Side-chain chemistry at a minibinder's interface with thioredoxin

How does a small protein grip a surface where oily and polar groups lie side by side? That was the problem posed by this site on thioredoxin. Its helices offered phenylalanine, leucine and alanine to cover, while nearby loops presented histidine, aspartate and bare backbone, groups that need new partners when they give up water.

The target had this sequence: MTVLYFTSPHCRPCRSFGPLLKQELAELGVEAETVFVDTFAGLSKADSYGVSSTPTVVIERNGEEISRFTGALLGDSLKDALSVLR

The starting binder, 91 residues long, had this one: GNPNLEIEVKVENEKEGWLFVKEGNRSVYIIVNGKRAKAIYFEDGPDIFFKSKPITLEEAKEYVKEALELAEDEEVKAKARELIKLIEAQQ

Every structure and every effect on binding described here came from computation, not from measurement.

The binder met the site with a beta sheet, its fifth strand hydrogen-bonding to the target's backbone. Each step made one or more swaps in the best design so far, which I'll call the template.

Step 1. We began on that fifth strand with I48N. The binder's Ile48 rested against the target's Cys11 and Pro13 and shared a backbone hydrogen bond with Thr54. The variant's predicted affinity rose above the template's, and it became the new template. Asn48 kept those contacts, while the binder's Phe42 reached target Ser8 and its Asp47 bonded to the backbone of target Gly71. A polar side chain may have sat more comfortably beside these loops.

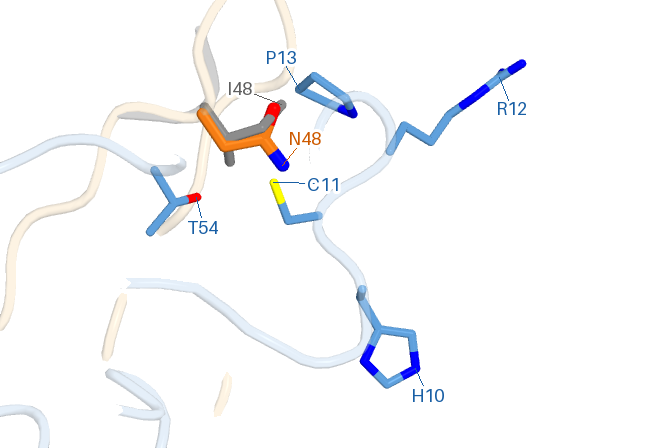
I48N is shown near target Cys11, Pro13 and Thr54, with the old side chain gray, the new one orange and target residues blue. Each close-up shows one of several predicted models, with close polar atoms joined by dashes; the text goes by what most predictions agree on, which may be fewer bonds.

Step 2. Next came Y29F with F42D. Tyr29, on the third strand, hydrogen-bonded to target His10 and touched Asp38; Phe42, on the fourth, met target Ser8 and Val37. With this pair, the binder ended up binding far worse in the prediction, and no reliable complex emerged. Losing the hydroxyl could have hurt, as could placing a carboxylate near Val37, but the two effects could not be separated.

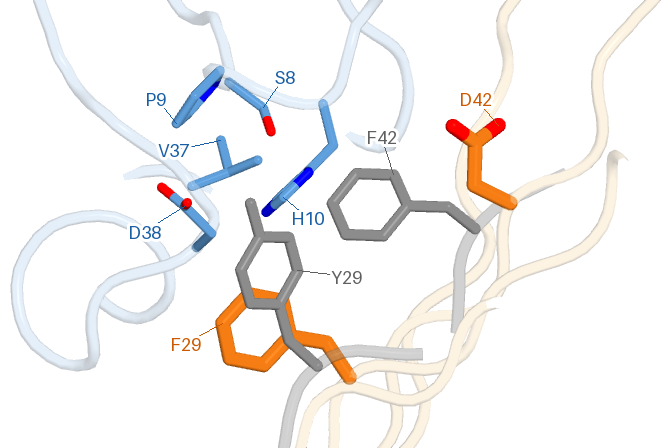
Y29F and F42D are shown near target Ser8, His10, Val37 and Asp38.

Step 3. F49K replaced a fifth-strand ring that lay against target Ser53. With this swap, the modelled association seemed to deteriorate sharply. The binder could no longer be placed with confidence, and the ring's modest contact did not explain so large a loss.

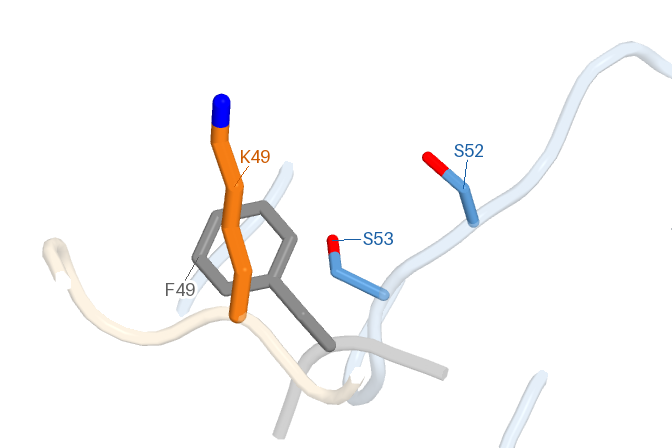
F49K is overlaid on the template's pose beside target Ser52 and Ser53.

Step 4. P46I changed a binder loop residue that only grazed target Pro13. Once it was made, the binder was expected to bind worse. Isoleucine also just grazed Pro13, but the binder's Phe42 left target Ser8, and its Lys22 came near the similarly charged target Arg12. Proline's rigidity may have helped position the neighboring strands.

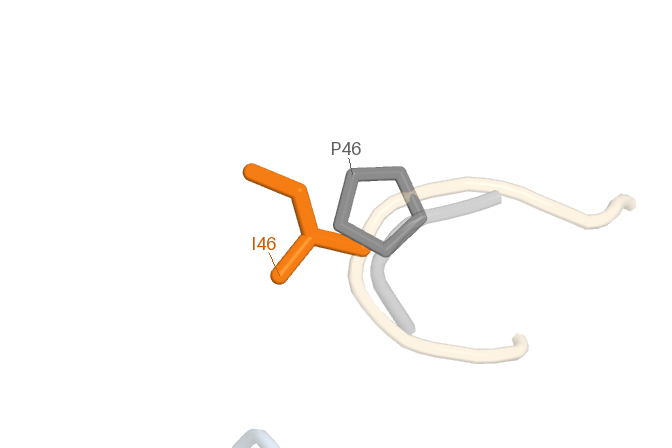
P46I is shown in its binder loop.

Step 5. I31V and F50L made two hydrophobic side chains smaller. Ile31, on the third strand, touched target Thr39 and Phe40. Phe50, on the fifth, nestled among target Val37, Leu43, Ala46 and the loop from Val51 to Thr54, bonding backbone to backbone with Ser52. Computed affinity afterward stood far below the template's, with no trustworthy bound arrangement. Lost packing was a plausible cause, at either position or both.

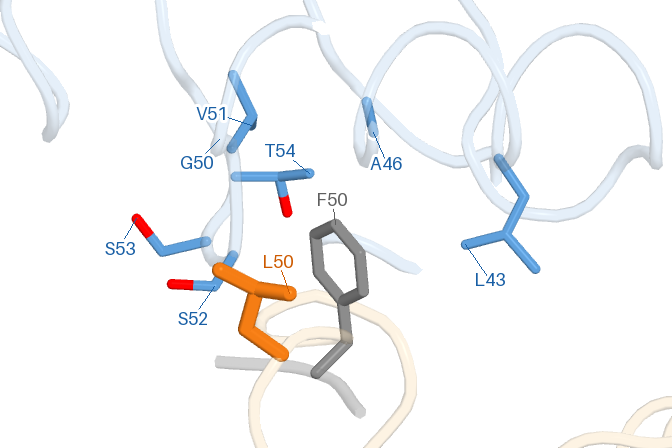
F50L is overlaid on the template's pose among target Leu43, Ala46 and Gly50 through Thr54.

Step 6. Y29K put a flexible, positive side chain in place of the tyrosine that contacted target His10 and Asp38. This variant's predicted affinity climbed far above the template's, and the swap was carried forward alongside I48N. Lys29 kept the hydrogen bond to His10 and formed a salt bridge with Asp38. The binder's Phe42 shifted from target Ser8 and Val37 to His10, and its Asn48 bonded to that histidine's backbone, although its Glu8 lost a bond to His10. Pairing the aspartate's charge while still satisfying the histidine probably drove the gain.

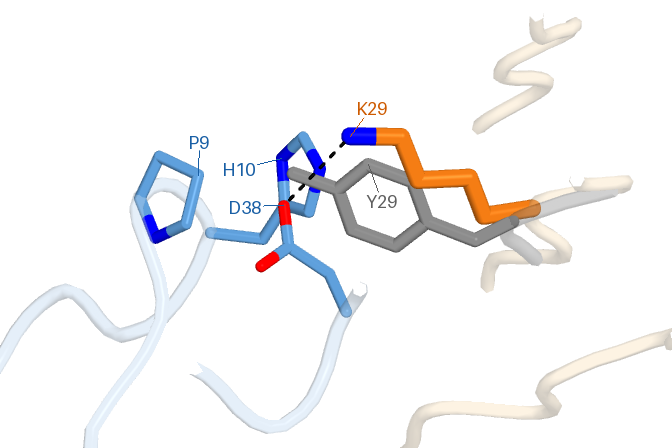
Y29K is shown beside target Pro9, His10 and Asp38.

Step 7. I40L exchanged isomers on the fourth strand, where Ile40 leaned on target Asp38 and Leu43. The binder ended up with far weaker predicted binding. Leu40 kept Leu43 but lost Asp38, and the binder's Phe42 came away from target His10. Since size and oiliness hardly changed, shape was the likely issue: isoleucine branches closer to the backbone and generally suits strands better.

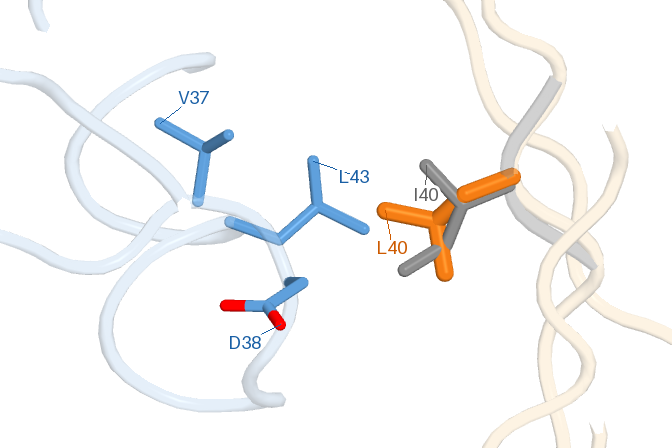
I40L is shown beside target Val37, Asp38 and Leu43.

Step 8. F50A removed the binder's ring from among target Val37, Leu43, Ala46 and the Val51 to Thr54 loop. With it, the computed association seemed to deteriorate greatly, leaving no dependable placement. Alanine could in principle still make the backbone hydrogen bond, so the loss pointed to the ring's packing.

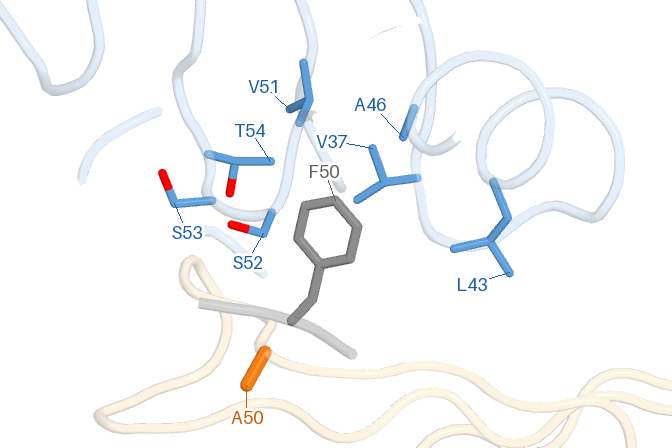
F50A is overlaid on the template's pose among target Val37, Leu43, Ala46 and Val51 through Thr54.

Step 9. I31L and F49R altered the isoleucine against target Thr39 and Phe40 and the ring against target Ser53. With both made, the binder was expected to bind far worse. Leu31 kept its neighbors and added target Asp38, Arg49 only brushed Ser53 and nearby target residues, and the binder's Asn48 lost its bond to the His10 backbone. This step alone could not divide the blame.

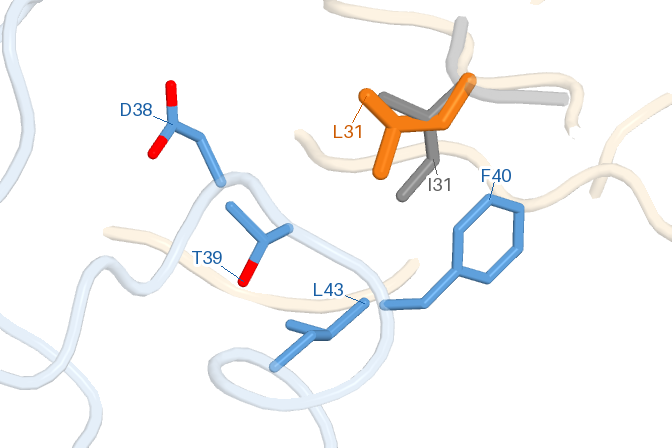
I31L is shown beside target Asp38, Thr39, Phe40 and Leu43.

Step 10. F20T and I40N made two positions polar. Phe20, on the second strand, covered target His10, and Ile40 met target Asp38 and Leu43. Predicted affinity afterward stood far below the template's. Thr20 had no lasting contact, while Asn40 kept Leu43 and bonded to the backbone of target Val37. The binder's Lys29 traded its hydrogen bond to His10 for one to the Asp38 backbone. The new bonds apparently did not repay the lost packing, though neither swap was tested alone.

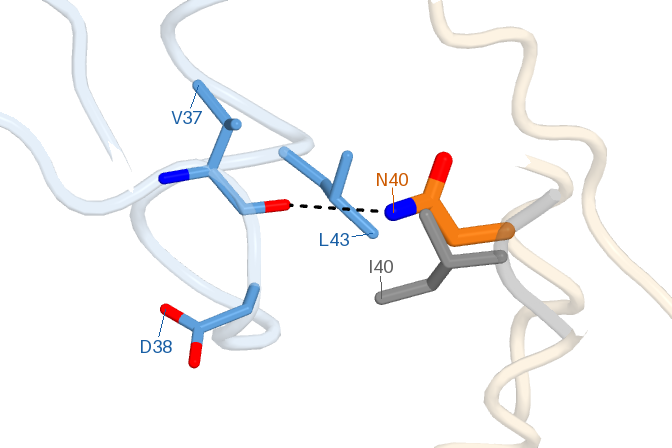
I40N is shown beside target Val37, Asp38 and Leu43.

Step 11. K38A shortened a fourth-strand lysine that lay along target Phe40. The variant's predicted affinity stayed about level, and the template was kept. Ala38 still touched Phe40, with some reshuffling of contacts elsewhere, suggesting that neither length nor charge mattered much here.

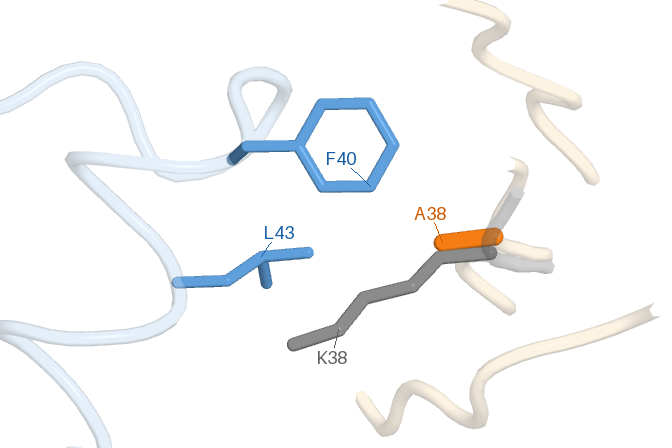
K38A is shown beside target Phe40 and Leu43.

Step 12. V32I enlarged a third-strand residue that scarcely reached target Phe40. The modelled binder ended up binding about as well as before, and the swap was not retained. Ile32 remained just as marginal, so the added carbon probably had little to cover.

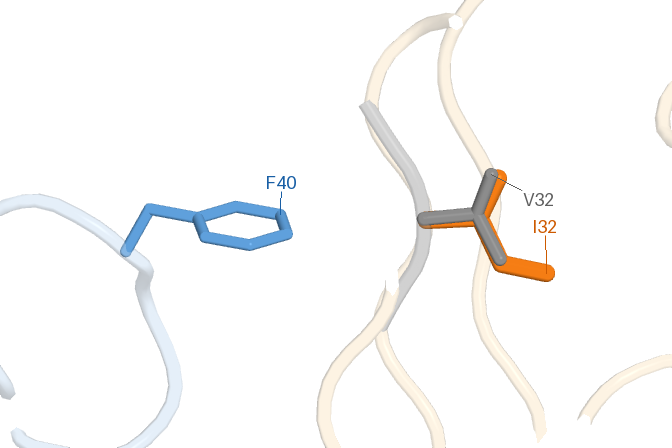
V32I is shown near target Phe40.

Step 13. F49R now came by itself, replacing the ring against target Ser53. The predicted association seemed to hold, and the template stayed unchanged. Arg49 skimmed target Ser52 and Ser53, and the binder's Asn48 again lost its bond to the His10 backbone. That implicated I31L, alone or in combination, in step 9. It also suggested that neither ring loss nor positive charge sufficed to explain F49K, although lysine had been tried on an earlier template.

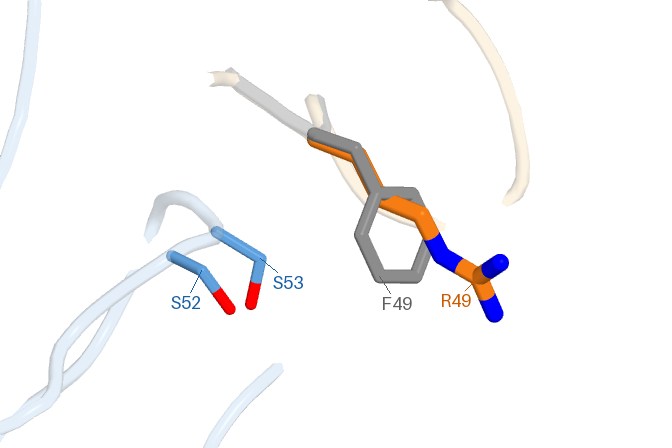
F49R is shown beside target Ser52 and Ser53.

Step 14. S52E changed the binder's own Ser52, on the fifth strand against target Leu43. Once it was made, the binder was expected to bind worse. Glu52 still touched Leu43, so the contacts offered no clear explanation. Perhaps a carboxylate was costly to hold beside that oily side chain.

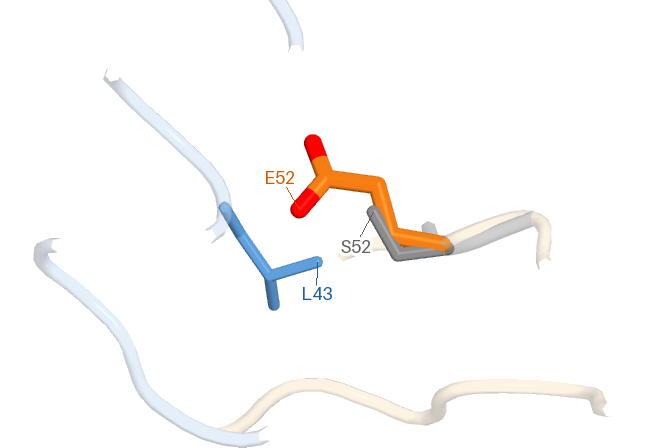
S52E is shown beside target Leu43.

Step 15. K29R exchanged one positive residue for another, where lysine engaged target His10 and Asp38. Computed affinity afterward stood far below the template's. Arg29 kept the hydrogen bond and salt bridge but lay against Asp38 instead of His10. The binder's Phe42 and Asn48 lost their His10 contacts, although its Glu8 regained one. The broader guanidinium group may have disturbed the arrangement around the histidine; charge alone was evidently not enough.

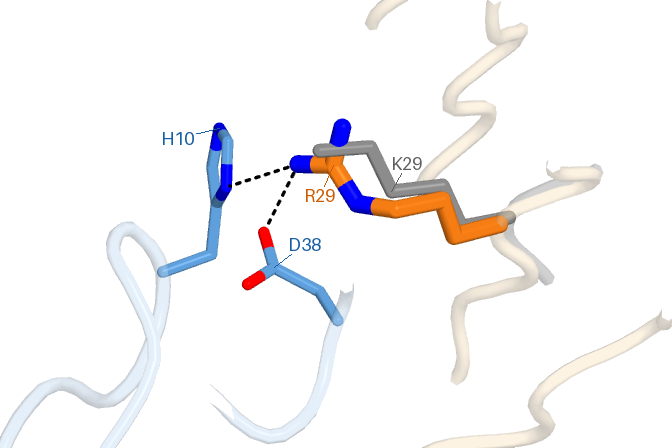
K29R is shown beside target His10 and Asp38.

Step 16. K22R came with N48Q. Lys22, on the second strand, had no persistent target partner; Asn48 touched target Cys11 and bonded to the backbones of His10 and Thr54. The variant's predicted affinity rose above the template's, and both swaps were adopted. Gln48 preserved those contacts and added a hydrogen bond to target Ser8. Arg22 bonded to the His10 backbone and lay against target Arg12, their repulsion perhaps eased by a new salt bridge from the binder's Asp44 to Arg12. Longer reach plausibly helped, but neither swap could claim the credit alone.

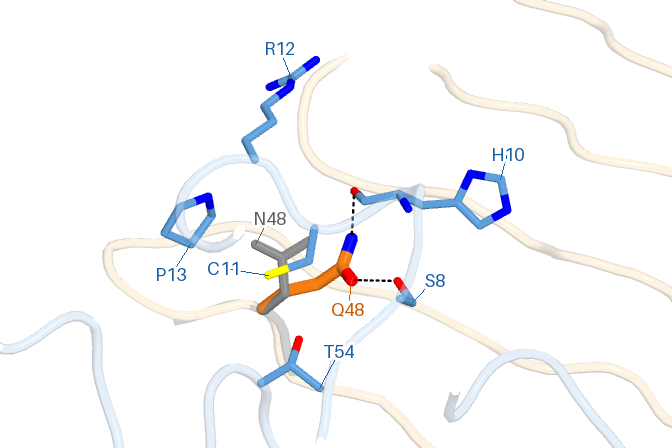
N48Q is shown beside target Ser8, His10, Cys11 and Thr54.

Step 17. F50D put an aspartate where the binder's ring met target Val37, Leu43, Ala46 and the Val51 to Thr54 loop. The binder ended up binding far worse in the prediction, without a credible docked structure. The swap presumably both removed packing and brought a charge into largely nonpolar surroundings.

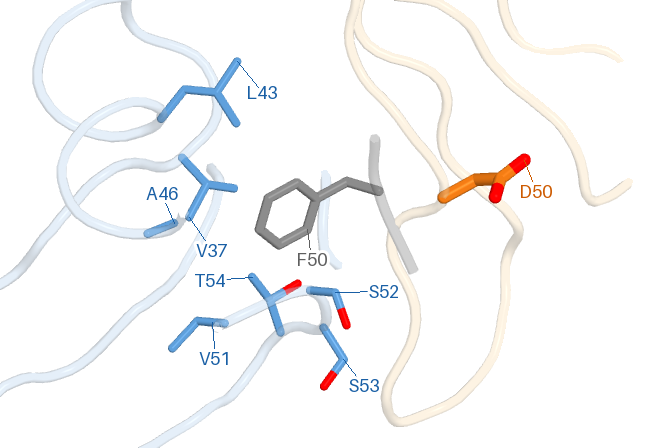
F50D is overlaid on the template's pose among target Val37, Leu43, Ala46 and Val51 through Thr54.

The best design overall was the template from step 16, which differed from the start by K22R, Y29K and I48Q and was predicted to bind far better.

Its sequence was: GNPNLEIEVKVENEKEGWLFVREGNRSVKIIVNGKRAKAIYFEDGPDQFFKSKPITLEEAKEYVKEALELAEDEEVKAKARELIKLIEAQQ

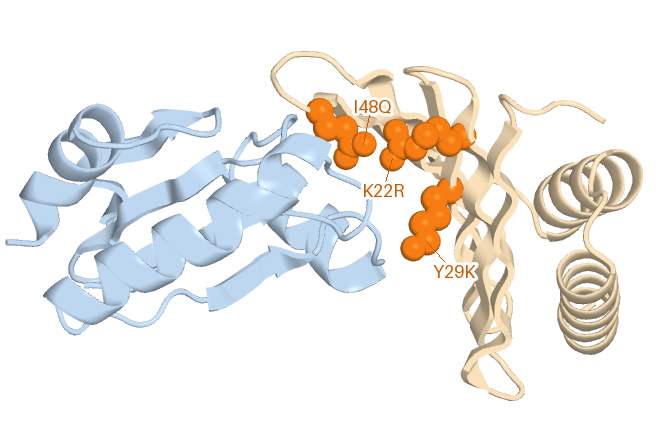
The final complex is shown with the target pale blue, the binder pale orange and the side chains that differ from the start as orange spheres.

So what did this target want from a binder? For its oily part, the predictions favored phenylalanine at binder position 50, on a strand paired with the backbone of target Ser52 and Thr54. They favored isoleucine at 40, against target Asp38 and Leu43, and probably at 31, against target Thr39 and Phe40.

For its polar part, they favored lysine at binder position 29, serving both target His10 and Asp38, with the binder's Phe20 and Phe42 left against the histidine, though neither ring was tested alone. An amide suited position 48, with the best result coming from glutamine together with arginine at 22. The binder tolerated Ile32, Ala38 and Arg49.

The predictions argued against a small or charged residue at binder position 50, and against Lys49, Glu52 and Ile46. They also warned against trusting swaps that merely looked conservative: leucine for isoleucine at 40 and arginine for lysine at 29 kept the chemical class but changed the shape, and both carried a large predicted cost.